The starting design is a 67-residue minibinder against a DUF2250 domain-containing protein from Nitrososphaerota. Its third strand pairs edge to edge with a target strand, while its first helix, a loop and its second strand cover a neighboring target helix. All structures and effects described here come from a structural model, so they are plausible but untested predictions.

Target sequence: MPPEHGDQEFEVEVESQISPTTSVRLRGSIRAPSLEEALKKVWSIVASAGLPGEPGVKPPQLGERRFPQELLPHLPSLTNKDFVALLLYFEGPMSREQISQRSRELGKTISKTWLDTEFFRRPIKDLFIAETDASGSKVYRLTEVGRVEAEGVLARLRGKA

Starting design: SLMKRLLKREGKRAARRLNRKYSDADFDVDEVDVDVDDEGYYIVIFRYGNYPIRIKMLALKSRLLNQ

Co-folded model of the target and the binder:
């Protein structure tokens, strides 16, 4: 049990499904003396402000991001869901056609049927969210649930190394 | 585990106290849950309306004896 006079650090996350195709996620760190006070702070934000859109909800877009070479030997053991989550985590938003092409380039074949069917079924679809890029094309990026899932997959792969 | 049960109890108590103190706090006390992430940190999960609120206990880590 922590000391009564010391604040603890908590990592907090709230996700709201605004529409069938749209969710908003708030994530941050807070300091509070107890779990109850942490919950009160998060609840106060949610209750008073609603869930404001984060201007920085965009996925990373830097071209220097690449699928790590050390993960390639693990690709055969990954499910399609886990691979796509990792792909978008490292390389940013992609259309389904780009996902298919990139998976073939990395040596992990994902069928077009899977991308047209299972990709859109729960719980897999909750990992990804559609948006329109600058050219008007539909691309997919990770939700915060998807990012947490990708980080979990990555940690498991690196823990086994 | 014992820690999961303790944290679940503390989470339910926290939610119940907020419900009692603030008329517009309407947490589902029975749905409070606890998970452990891949790094071993405990996460307490609260339900407030449509919002799952997840609070990771950064000061509290599960011991992994054989992991």

Binder R54 and K56 make backbone hydrogen bonds with target E13 and E11. Binder L18, F27, F46 and I55 gather around target L39, and binder R17 forms a salt bridge with target E36. Each mutant is built from the best design so far and compared with it.

The first mutant combines F27→Y and R54→Y. Binder F27 rests against target L39 and W43, and R54 pairs with the target strand. Here's the takeaway: predicted binding deteriorates sharply. The model cannot place this mutant reliably, so there are no contacts to read. A hydroxyl may be awkward against a nonpolar patch, but the swaps cannot be separated, and both are dropped.

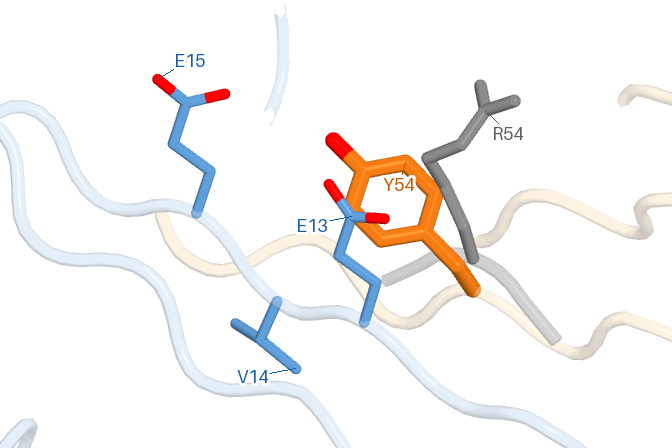
R54→Y near target E13, V14 and E15, overlaid on the earlier pose, with the old side chain gray, the new one orange and target residues blue. These views use one predicted model apiece and draw its polar contacts as dashes; the discussion ignores those that don't recur across predictions.

Next come E10→L, A14→K and Y51→M. Binder E10 grazes target L35, A14 touches target E36, and Y51 lies against target S16, V46 and L51. Scoring these swaps suggests much poorer binding. Again no dependable pose emerges, which leaves the cause open, and the starting design stays.

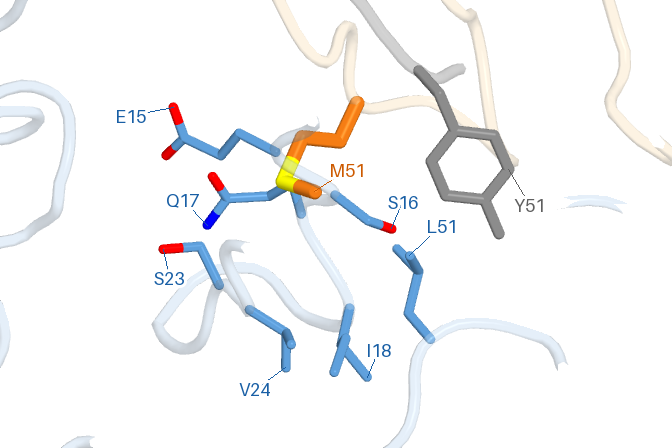
Y51→M overlaid on the earlier pose, near target E15, S16, Q17 and L51.

Another mutant pairs A14→Q with D24→E, where the old binder residues touch target E36 and W43, respectively. If these swaps were made, binding would probably be compromised. Both new residues keep those partners, but the binder shifts. Longer side chains may fit these spots less comfortably, and neither is kept.

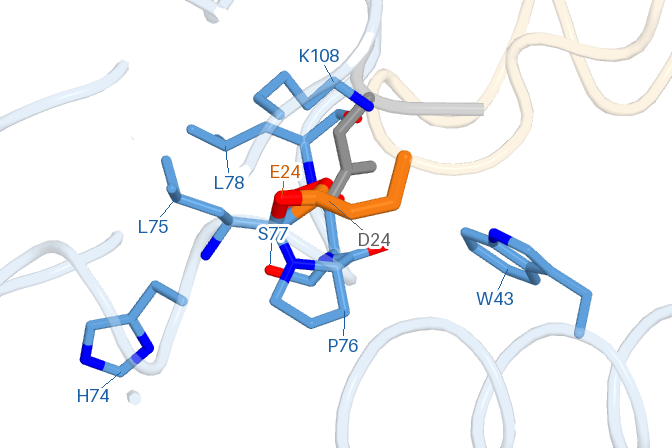
D24→E near target W43, with the old binder overlaid on the new pose.

F27→M and I53→T follow. Binder F27 covers target L39 and W43, while I53 nestles against target V14 and V42. The takeaway is that predicted binding falls steeply. No trustworthy pose remains. Trading a rigid ring for a flexible chain and an isoleucine for a smaller, polar residue may weaken the nonpolar core, so both originals stay.

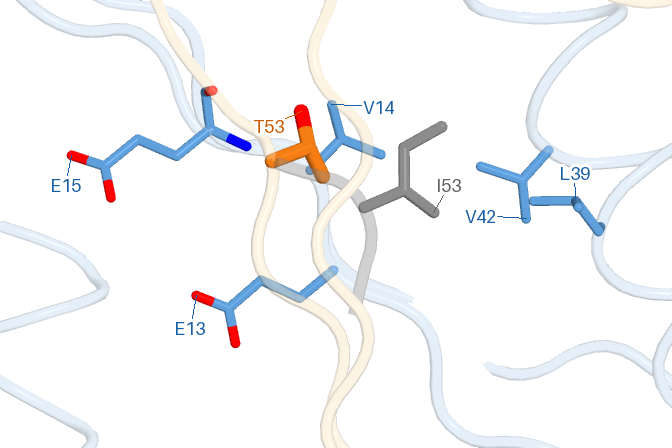
I53→T overlaid on the earlier pose, near target V14, L39 and V42.

The next swaps are R17→K, V36→E and Y51→F. Binder R17 bridges to target E36, V36 has no steady partner, and Y51 meets target S16, V46 and L51. Scoring the trio suggests essentially unchanged binding. In a shifted pose, K17 preserves the salt bridge and F51 adds target V14 and E15 to its neighbors. The tyrosine hydroxyl seems dispensable, but nothing is carried forward.

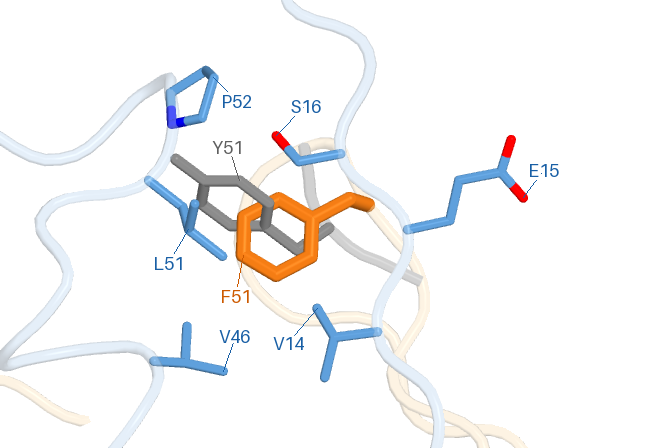
Y51→F among target V14, E15, S16, V46 and L51, with the old binder overlaid on the new pose.

F27→L returns to the ring over target L39 and W43, joined by A59→R, where the binder's alanine only brushes target Q8. With these swaps, binding would probably stay about the same. Binder L27 holds only L39, and Y48 loses a hydrogen bond to target W43. Meanwhile, binder L18 reaches W43 and R59 leans on Q8, which may compensate. Neither swap is adopted.

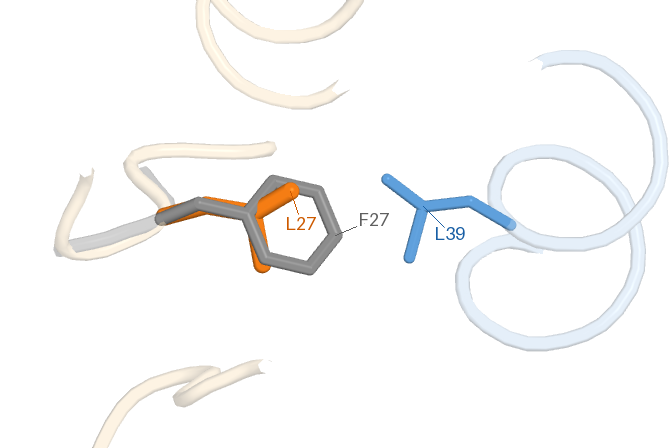
F27→L beside target L39, with the old binder overlaid on the new pose.

P52→I and M57→N both alter the third strand. Binder P52 skims target E13, V14 and E15, and M57 touches target F10. Here's the takeaway: predicted binding improves. As the pose shifts, binder I52 makes a backbone hydrogen bond with E15, and N57 bonds to target Q8 while still touching F10. Binder L58 gains a backbone bond to target E9, and R54 a salt bridge to E15, although K56 and L58 lose some packing.

Proline lacks the backbone NH that strand pairing uses, so its removal plausibly helps extend the pairing, though N57 may share the credit. This mutant becomes the best design so far.

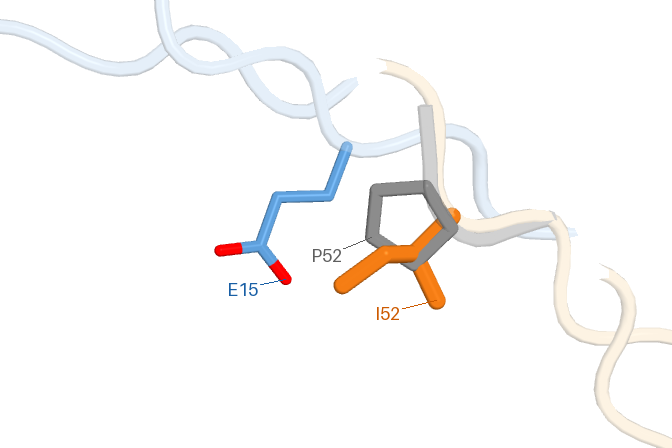
P52→I beside target E15, with the old binder overlaid on the new pose.

On that background come R5→K, I45→V and Y51→G. Binder R5 and I45 have no steady target contacts, while Y51 now lies against target V14, S16, V46 and L51. Scoring the three suggests better binding. Binder G51 hardly reaches the target, but the pose moves and neighboring N50 forms a backbone bond with target Q17. Binder L18 and D24 gain contact and a hydrogen bond, respectively, with target W43, while Y22 loses its bond to target K40. Removing the ring may let the strand end settle closer, though no swap is isolated. All three join the best design so far.

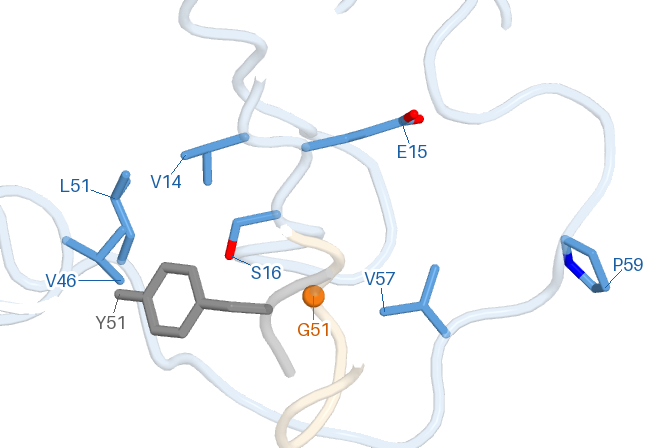
Y51→G near target V14, E15, S16, V46 and L51.

N50→D and I52→K come next. Binder N50 holds target Q17 through both backbone and side chain, and I52 pairs with target E15. If these swaps were made, binding would probably suffer. The backbone bonds survive a shift in pose, but D50 loses the additional hydrogen bond and packing with Q17. Aspartate lacks asparagine's side-chain hydrogen-bond donor, which may explain the loss. Both swaps are discarded.

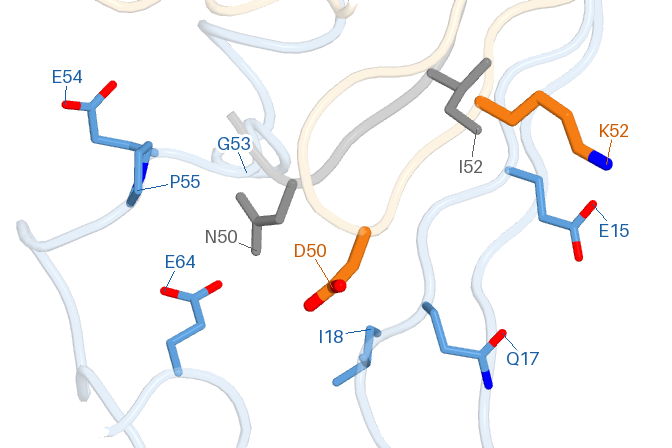
N50→D and I52→K near target E15, Q17 and I18.

N50→H changes the same partner of target Q17, alongside K56→R, whose lysine has a backbone bond and salt bridge with target E11. The takeaway is that predicted binding deteriorates. Binder R56 keeps both links and adds packing. H50 keeps its backbone bond, but its side chain leaves Q17 for target G53 and V57. Asparagine's extra grip on Q17 again seems to matter, and the mutant is set aside.

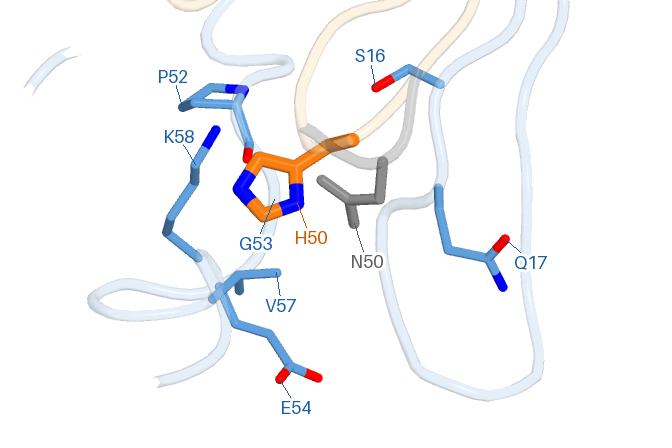
N50→H near target Q17, G53 and V57, with the old binder overlaid on the new pose.

A14→T, G51→R and N57→S arrive together. Binder A14 touches target E36, G51 grazes target E15 and S16, and N57 engages target Q8 and F10. Scoring them suggests poorer binding. Binder T14 adds target L39, and R51 reaches target V14, S16 and V46, but S57 loses Q8. The pose shifts, bringing binder R54 near the like-charged target R25. Binder Y22 and Y48 regain hydrogen bonds, while L18 and D24 lose their recent gains at target W43. Renewed bulk at 51 may undo the earlier fit, though any swap could contribute. None is retained.

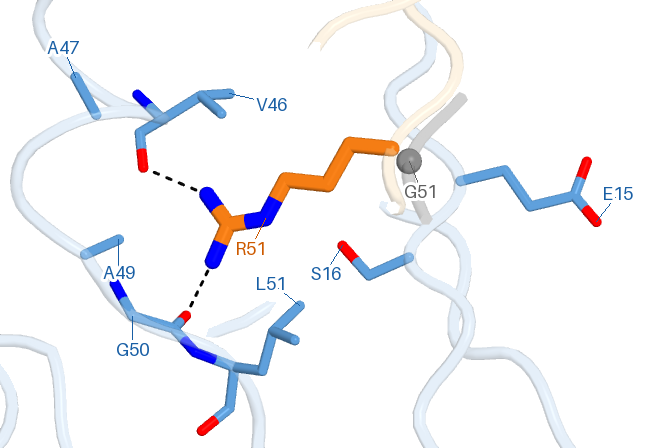
G51→R near target E15, S16, V46 and L51.

Next are K21→M and D24→S. Binder K21 sits near the similarly positive target K40, and D24 touches and hydrogen-bonds to target W43. If both were made, binding would probably be about the same. Binder M21 rests against K40, S24 keeps the hydrogen bond, and I53 reaches W43. Relieving the charge repulsion brings no evident net gain, so the best design so far stands.

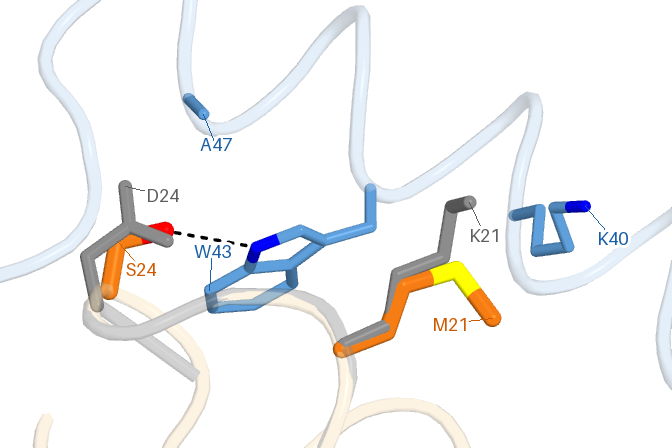
D24→S and K21→M near target K40 and W43, with the old binder overlaid on the new pose.

V44→P and R54→Y replace the binder's partners for target L35 and the backbone of target E13. Here's the takeaway: predicted binding holds steady. Both interactions persist, and Y54 also lies against E13. This tolerance points toward F27→Y as the first mutant's problem, although the background has since changed. Neither swap is taken up.

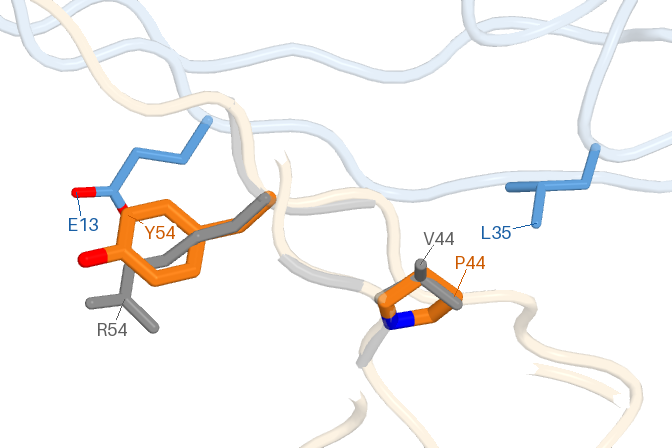
R54→Y and V44→P beside target E13 and L35, with the old binder overlaid on the new pose.

D24→E now accompanies Y48→L. Binder D24 hydrogen-bonds to target W43, and Y48 covers target W43 and V46. Scoring the pair suggests poorer binding. The binder moves, and both new residues only skim W43. Glutamate may be too long for that bond, and leucine too small to replace the ring. Both are left behind.

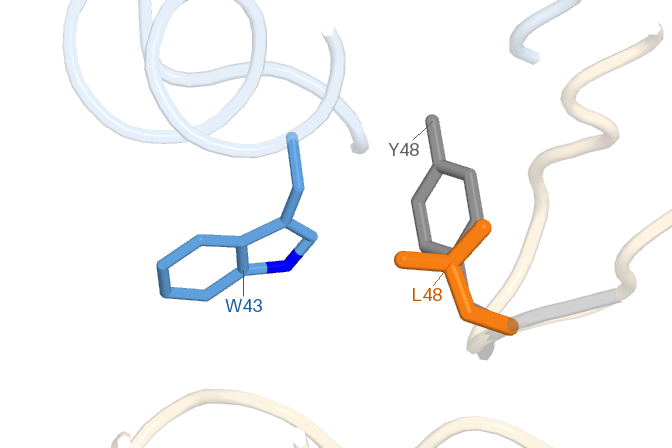
Y48→L near target W43, with the old binder overlaid on the new pose.

Then come E10→M, F27→D and V44→A. Binder E10 and V44 both touch target L35, and F27 spans target L39 and W43. If these swaps were made, binding would probably be severely compromised. In the shifted pose, binder A44 keeps L35, M10 loses it, and D27 only grazes target W43 and P52. Binder D24 loses its bond to W43, A25 leaves W43, and I53 leaves L39. A charge in this nonpolar patch is the likeliest cause, and the mutant is dropped.

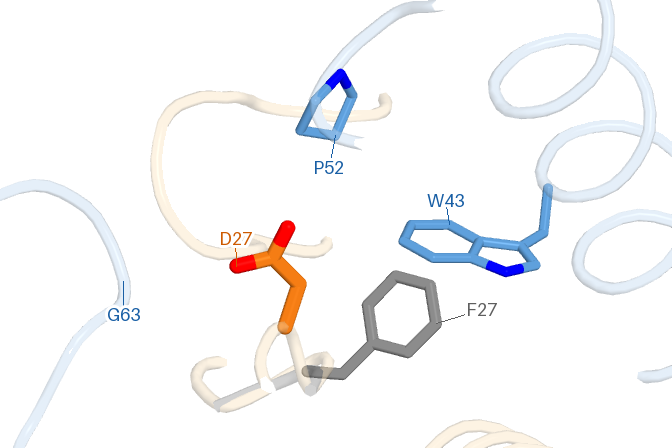
F27→D near target W43 and P52, with the old binder overlaid on the new pose.

E10→Y, D24→N and K56→Q replace the binder's partners for target L35, W43 and E11, respectively. The takeaway is that predicted binding stays about level. Binder Y10 only brushes L35, N24 preserves the contact and hydrogen bond with W43, and Q56 keeps its backbone bond without the salt bridge. Strand pairing seems to matter more than charge at 56. These swaps are not kept.

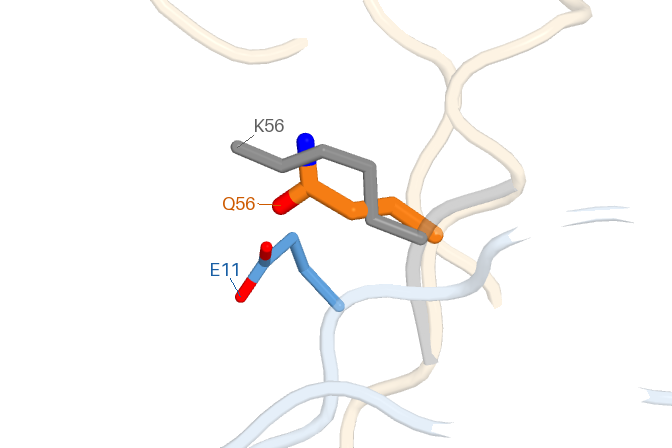
K56→Q beside target E11, with the old binder overlaid on the new pose.

The best design overall carries R5→K, I45→V, Y51→G, P52→I and M57→N. It is predicted to bind far better than the start, with a confidently modelled interface.

Final design: SLMKKLLKREGKRAARRLNRKYSDADFDVDEVDVDVDDEGYYIVVFRYGNGIIRIKNLALKSRLLNQ

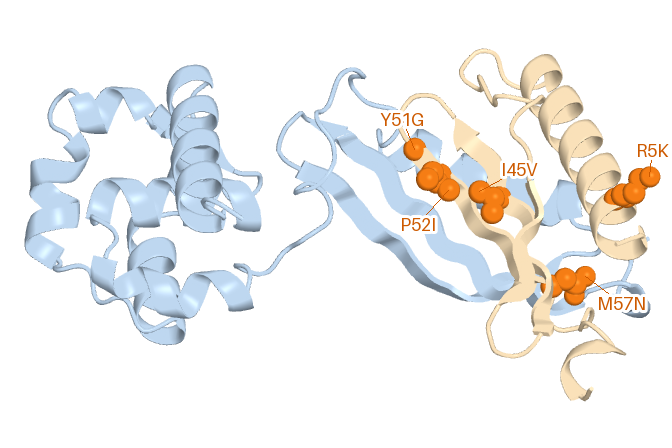
The final complex, with the target pale blue, the binder pale orange and side chains that differ from the start as orange spheres.

For this target, the predictions favor long backbone pairing, from binder 50, 52, 54, 56 and 58 to target Q17, E15, E13, E11 and E9. That pairing goes with asparagine at binder 50 and 57, glycine at 51 and a residue other than proline at 52. The side chains at 54 and 56 appear more forgiving.

Over the target helix, the predictions favor nonpolar cover for L35, L39, V42 and W43, supplied by binder L18, F27, F46, Y48, I53 and I55, with leucine tolerated at 27. They also favor a short hydrogen-bonding residue at binder 24, and both arginine and lysine at 17 can bridge to target E36. Although every swap comes with others, the results advise against polar residues at binder 27 or 53, glutamate at 24, leucine at 48 and anything larger than alanine at 14.